# Mutations at the interface between a minibinder and a HEAT repeat protein

The target was a HEAT repeat domain-containing protein from a candidate division KSB1 bacterium, possibly a single domain of it.

Target sequence: MKKNNWRFVFAAIVLLGLFPLHGQATQRSAASVVKEPRKLSTVLRNYNNCLRAEVEGVVESAIFHTIILRLKAPQEDYSKLIAELQRLSFAAGNPRLRYQAFLGATLLANAEQFLDAGQSEHLQTFTDDRRVEFFAEIATLLENQFADL

Starting minibinder: MKKIIKKLEKLLKKVKKLKKMVKKDLDEDEMEWIVEQLDEIEKTLSKLQKAENDGDDDDKKKVKKLFKEVGRYFFYVSLKIFKKMFRRRRRRR

Co-folded model of the target and the binder:
Amino acid sequence: MKKNNWRFVFAAIVLLGLFPLHGQATQRSAASVVKEPRKLSTVLRNYNNCLRAEVEGVVESAIFHTIILRLKAPQEDYSKLIAELQRLSFAAGNPRLRYQAFLGATLLANAEQFLDAGQSEHLQTFTDDRRVEFFAEIATLLENQFADL
Amino acid sequence: MKKIIKKLEKLLKKVKKLKKMVKKDLDEDEMEWIVEQLDEIEKTLSKLQKAENDGDDDDKKKVKKLFKEVGRYFFYVSLKIFKKMFRRRRRRR
């Protein structure tokens, strides 16, 4: 039954969220991120709108800030932002934005599978003016998951 | 069982979308290997879909395990594709 050479190590990636492997609910602080106030839901909605902007700089900045927010507040509901980033990865005309959106969708969905705590803290130190380095580092970290291929 | 079928359908849609994007944006040499990989992934997902629909409980356990493996490989191929398209744009002056 084990005949195909495409059999490879599993559970490292699930863009669809097949299982709650990242343990989003397992480490919650009791009262701090239960059902957020309207303020945070407004921030998530504003980022979603920025991802639809016609100005590429606004879109790129929104991808950056969305990733930072996900790393700082992992208990929030990012499902709409993930869907929008997935749409951008196929629909954006600029290949840079498609790549950045793909990286963003990956981290929003499964950051804990790809990043340890130190790597997450390091990425959180980036500012918007260092976006090029930020996305390059994310790309490297994700590629390292497949070094055995 | 209904959950895995939906996930198979979603992944198949993504494979088809990525294949269209690759054919539009990449050079013939780069495209050929990538399209071959995406075709094999698509073929495998179709077999898993059939096995999930037609199989017994043991077959369904195998489908679940193999779906995760195919998903990981699809992500690997996807990462190479998006990076390759970005790098071509970046070298333009």
């Amino acid at each position: 039954m084990k005949k195909n050479n495409w059999r490879f190590v599993f559970a490292a990636i699930v863009l669809l969220g097949l299982f709650p492997l990242h343990g989003q609910a397992t480490q919650r602080s009791a009262a701090s991120v239960v059902k957020e106030p309207r303020k945070l839901s407004t921030v998530l909605r504003n980022y979603n709108n920025c991802l639809r902007a016609e100005v590429e700089g606004v879109v790129e900045s929104a991808i950056f800030h969305t990733i930072i927010l996900r790393l700082k507040a992992p208990q929030e509901d990012y499902s709409k932002l993930i869907a929008e980033l997935q749409r951008l990865s196929f629909a954006a005309g600029n290949p840079r934005l498609r790549y950045q959106a793909f990286l963003g969708a990956t981290l929003l969905a499964n950051a804990e599978q790809f990043l340890d705590a130190g790597q997450s803290e390091h990425l959180q130190t980036f500012t918007d003016d260092r976006r090029v380095e930020f996305f390059a580092e994310i790309a490297t970290l994700l590629e390292n998951q497949f070094a055995d291929l | 069982m209904k959950k895995i079928i939906k996930k198979l359908e979603k992944l198949l849609k993504k494979v088809k979308k990525l294949k269209k994007m690759v054919k539009k944006d990449l050079d013939e040499d780069e495209m050929e290997w990538i399209v071959e990989q995406l075709d094999e992934i698509e073929k495998t997902l179709s077999k898993l879909q059939k096995a999930e629909n037609d199989g017994d409980d043991d077959d369904k356990k195998k489908v679940k395990k193999l779906f995760k493996e195919v998903g990981r490989y699809f992500f690997y191929v996807s990462l190479k594709i998006f990076k390759k398209m970005f790098r071509r744009r970046r070298r333009r002056r």

All structures described here were modeled, and every effect on binding should be read as a prediction drawn from them.

## Helix 3 and the target surface around F102

The first variant combined L79->Y and K83->L in binder helix 3 and was strongly disfavored by the calculation. In the starting design, which was the initial reference, L79 lay against target F102, L142, E143 and F146, while K83 rested on target Y99 and formed a salt bridge with E143. The variant could not be placed reliably. A bulky phenol may have fitted poorly in leucine's place, and leucine at 83 could not pair with a carboxylate.

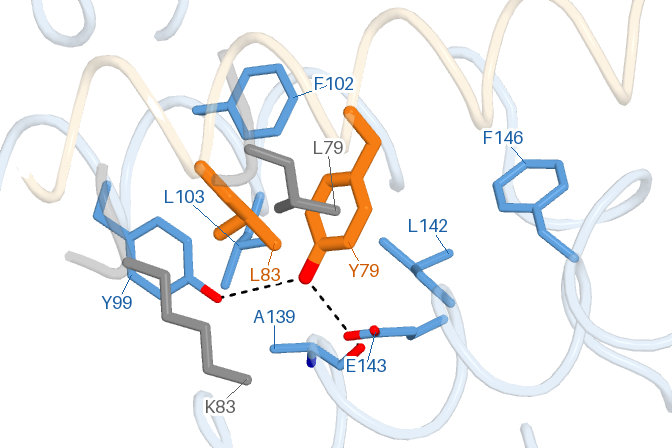
L79->Y and K83->L near target Y99, F102, E143 and F146, with old side chains gray, new ones orange and target residues blue. Dashes in these pictures mark polar contacts in a single prediction; the text follows the consensus of the predictions, so the two can differ.

V70->I, L79->A, F82->N and R89->S together came out far behind in the prediction, with no dependable binding mode. Binder V70 had touched target W6, R89 had touched P95, and F82 had nestled among S89, R98, Y99 and F102. Shrinking both 79 and 82 probably removed much of the nonpolar surface covering target F102.

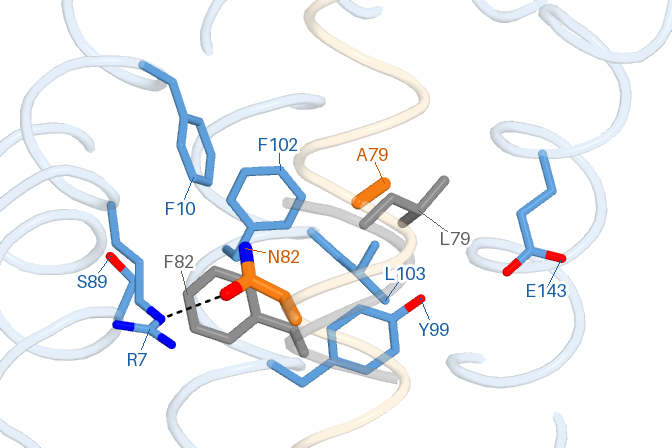
F82->N and L79->A, shown with target S89, Y99, F102 and L103.

## The edges of the interface

With T44->V, G71->Y, R72->K and M85->A, the binder was much less likely to bind, by the model. R72 had contacted target V9, F10, A12 and F146 and hydrogen-bonded to the Q145 backbone; lysine, lacking the broad guanidinium group, kept only F146. As the binder moved, position 44 in helix 2 traded target W6 for F10, and binder M21 left target F90. The new Y71 only grazed target N110, and position 85 stayed marginal. The losses at 72 offered a plausible, though unproven, explanation.

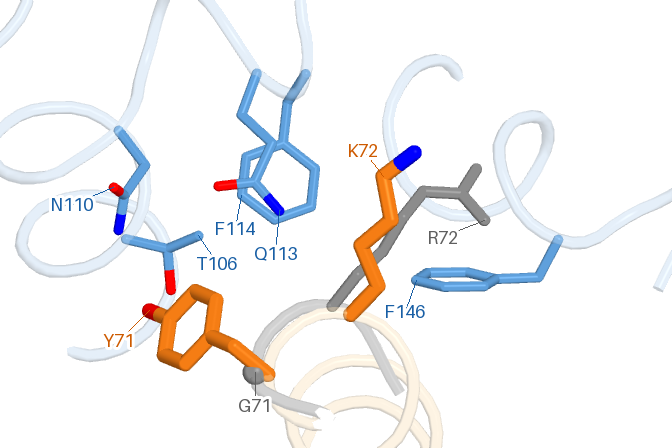
R72->K and G71->Y near target N110, F114 and F146, with the old binder superposed on the new pose.

The pair K14->F and R90->E was favored by the calculation and became the reference. In helix 1, K14 had only brushed target Q86 and F90, whereas phenylalanine settled against F90, a ring already flanked by binder K17, L18 and M21. Binder position 90 made no lasting contact in either form. In the adjusted pose, binder Y73 gained target W6 and F10, and R72 lost V9. Extending the nonpolar cluster around F90 was the likelier source of the gain, although a charge effect from E90 could not be excluded.

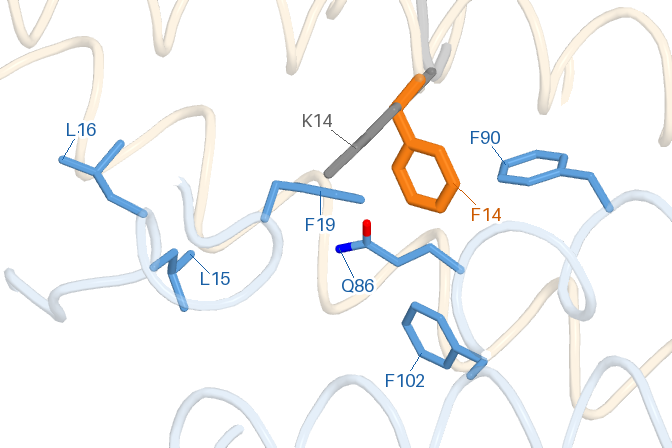
K14->F beside target Q86, F90 and F102.

## The nonpolar face of helix 3

A variant carrying D25->N, Y76->W, L79->M and F82->I fell far behind the reference in the prediction. Binder D25 had formed a salt bridge with target R98, which neutral asparagine could not sustain, and Y76 had covered target F146 and L149. Both residues flanking target F102, at 79 and 82, also changed shape. No trustworthy complex emerged, so the damage could not be apportioned.

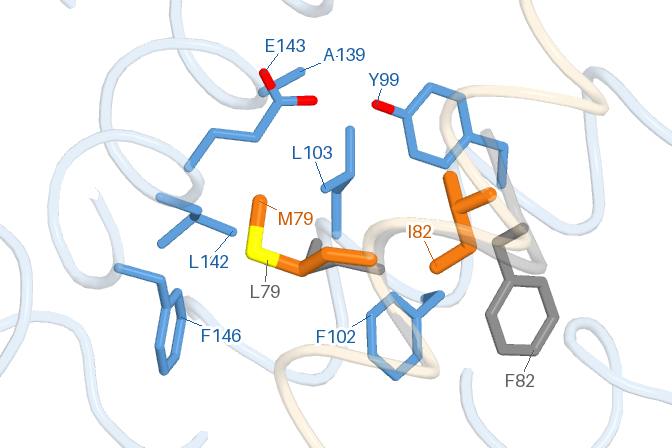
L79->M and F82->I with target Y99, F102, L142 and F146, the variant overlaid on the earlier design's pose.

F75->L with F82->Y came out ahead in the prediction, and both were carried forward. Leucine retained the contacts F75 had made with target F102, T106, F114 and F146, suggesting that this site did not require a ring. Y82 kept the neighbors of F82 and added hydrogen bonding to target S89, including its backbone. Binder L79 lost touch with target E143 as the pose changed. Anchoring the ring through a hydroxyl may explain the improvement, but neither mutation was tested alone.

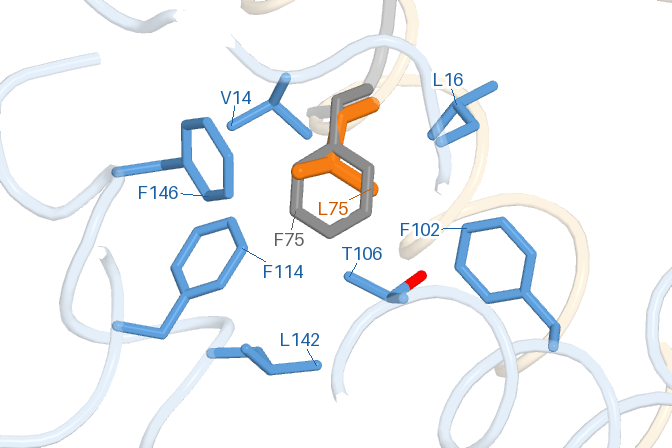
F75->L among target F102, T106, F114 and F146.

The calculation heavily disfavored Y76->A combined with Y82->N and gave no credible pose. Alanine offered little to cover target F146 and L149. Asparagine could still form hydrogen bonds, but was probably too short and polar to replace a ring lying among target R98, Y99 and F102.

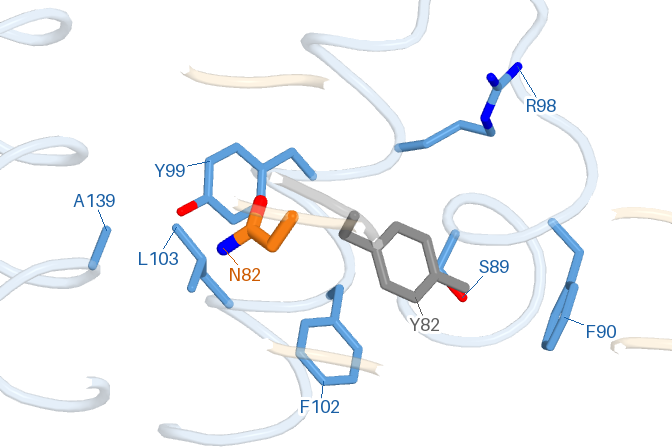
Y82->N near target S89, R98, Y99 and F102, with the variant superposed on the earlier design's pose.

K10->I and F86->E made binding much less likely, by the model, and the binder's placement became uncertain. Binder K10 had no persistent partner, while F86 had lain against target R96 and Y99. The nearby arginine might have seemed to invite a glutamate, but the result suggested that broad contact with an aromatic ring mattered more there.

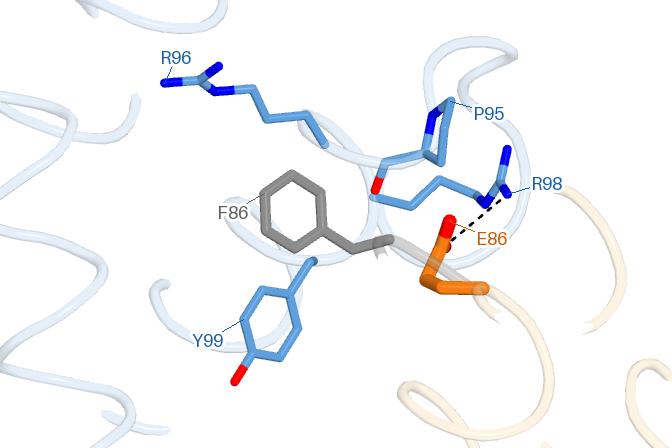
F86->E with target P95, R96, R98 and Y99.

The next variant, F14->W, K17->Y, Y82->V and M85->Y, was also strongly disfavored by the calculation. Binder F14 and K17 had both met target F90, and M85 had just skimmed P95 and R98. Larger rings may have crowded these sites, while valine at 82 gave up both the ring and the hydroxyl that bonded to target S89. Without a reliable complex, these remained inferences.

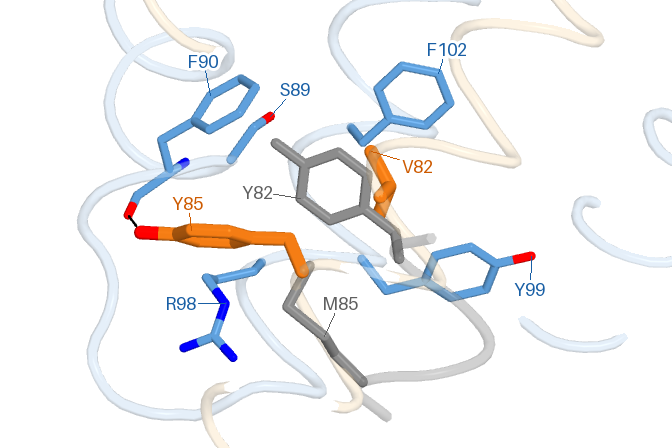
Y82->V and M85->Y near target S89, F90, R98, Y99 and F102.

## Binder position 72 and the target's Q145 region

K17->V, K68->V, R72->I and F74->L left the design far behind in the prediction. V17 still reached target F90, V68 acquired a contact with target W6, and position 74 remained without a steady partner. I72 stayed on target F146 but could not hydrogen-bond to the Q145 backbone. The binder also shifted, drawing L18 away from target F90 and L75 from T106. The added nonpolar contact apparently did not offset these losses.

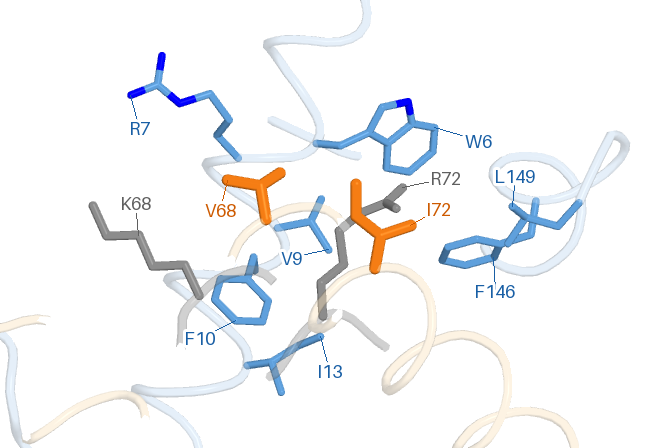
R72->I and K68->V with target W6, F10, F146 and L149.

A binder bearing K6->S, F14->L, R72->A and S78->G was far less likely to bind, by the model, which found no convincing arrangement for it. Binder K6 had made no regular contact, but the other mutations removed the ring beside target F90, the arginine bonded to Q145 and the serine touching F102. Glycine may also have destabilized helix 3.

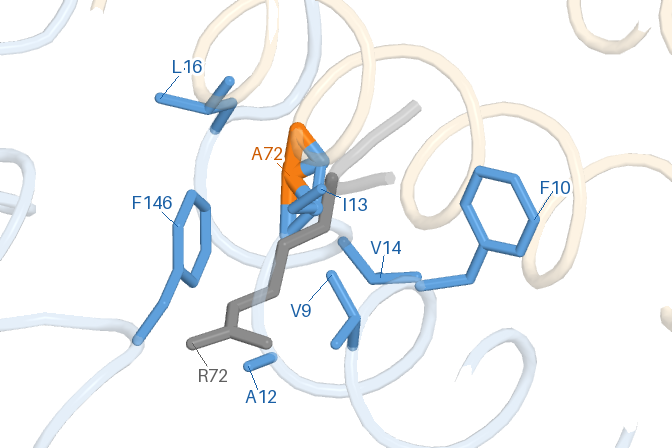
R72->A near target V9, F10, A12 and F146.

R72->I paired with L79->F came out behind in the prediction, though by less than the earlier losses. In an altered pose, F79 kept the target contacts of leucine and extended to Y99, L103, A139 and E143. I72 abandoned target Q145 and F146 for A11, A12 and I13. Broader contact at 79 thus did not rescue the variant, and whether the phenylalanine itself helped or hurt was unresolved.

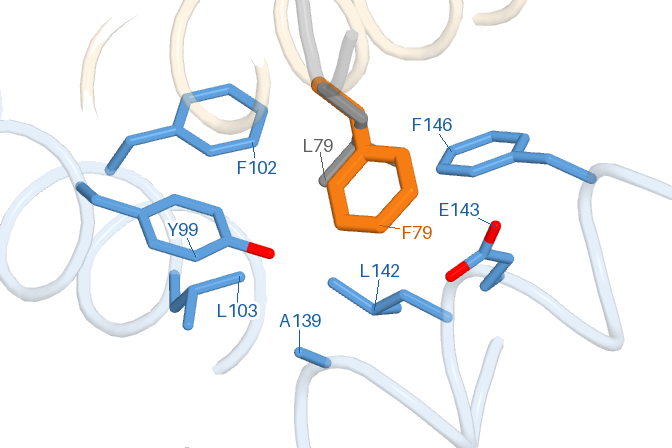
L79->F among target Y99, F102, L103, A139, L142, E143 and F146.

## The N110 rim and the adjoining core

K7->Q, K10->A, K64->Q and G71->Y were together favored by the calculation, making this variant the reference. None of the lysines or their replacements held a stable contact. Y71, however, lay against target N110 and hydrogen-bonded to it, where glycine had offered no side chain. Target F102 also gained binder F14 as a neighbor and lost L75. Tyrosine was the most visible contributor, but the reduced positive charge may have mattered too. The same mutation had scarcely reached N110 in the disfavored variant containing R72->K, so any benefit appeared to depend on context.

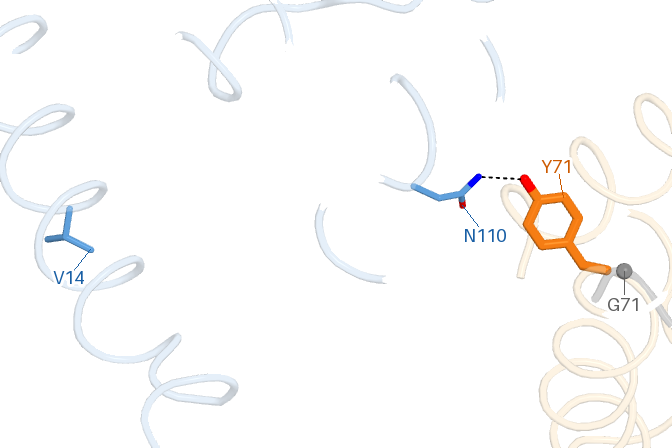
G71->Y beside target V14 and N110.

By the model, L79->I with Y82->N sharply lowered the likelihood of binding, leaving no well-defined complex. Isoleucine branches closer to the backbone and may have fitted target F102, L142 and F146 less well than leucine. Asparagine again removed the ring spanning target S89 to F102, a loss shared by several heavily disfavored variants.

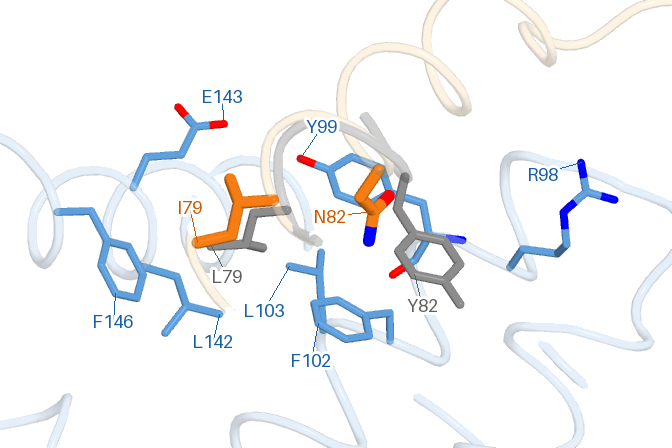
Y82->N and L79->I near target R98, Y99, F102 and F146, the variant overlaid on the earlier design's pose.

Y71->F, R72->M, K83->Y and M85->L were, in combination, strongly disfavored by the calculation. In the displaced binder, F71 lacked a hydroxyl and hardly met target N110. M72 touched target F114 and F146 but lost the hydrogen bond to Q145 and a salt bridge that R72 had made with D148 in the reference. Y83 kept target Y99 but lost the salt bridge to E143, and position 85 remained peripheral. Nonpolar contact appeared to be a poor substitute for these polar pairings.

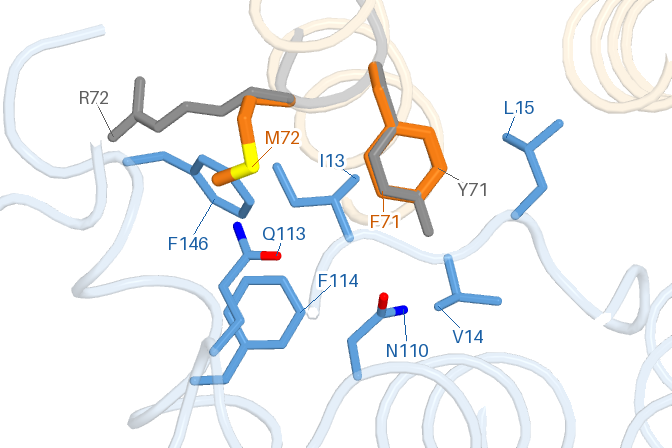
R72->M and Y71->F near target N110, F114 and F146, with the old binder superposed on the new pose.

## The resulting interface

The best design carried K7->Q, K10->A, K14->F, K64->Q, G71->Y, F75->L, F82->Y and R90->E. It came out far ahead of the starting design in the prediction, with a confidently modeled interface.

Final minibinder: MKKIIKQLEALLKFVKKLKKMVKKDLDEDEMEWIVEQLDEIEKTLSKLQKAENDGDDDDKKKVQKLFKEVYRYFLYVSLKIYKKMFRRRERRR

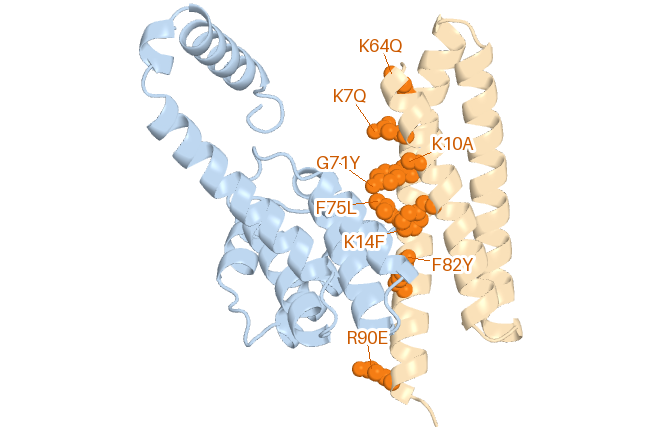
The final complex, with the target pale blue, the binder pale orange and side chains that differ from the start as orange spheres.

The predictions favored a nonpolar face on binder helix 3, with L75, Y76 and L79 around target F146, and rings at 82 and 86 against target Y99. Tyrosine suited 82 because it could also bond to target S89. On helix 1, they favored F14 alongside K17, L18 and M21 over target F90. The preferred designs bordered this core with polar pairs: binder Y71 with target N110, R72 with Q145 and D148, K83 with E143, and D25 with R98.

The changes to avoid, by the model, were removing the ring at 82 or 86, replacing L79 or R72, and giving up the salt bridges. Because mutations always came in groups, these preferences were firmest at 72, 79 and 82, where the pattern recurred across different combinations.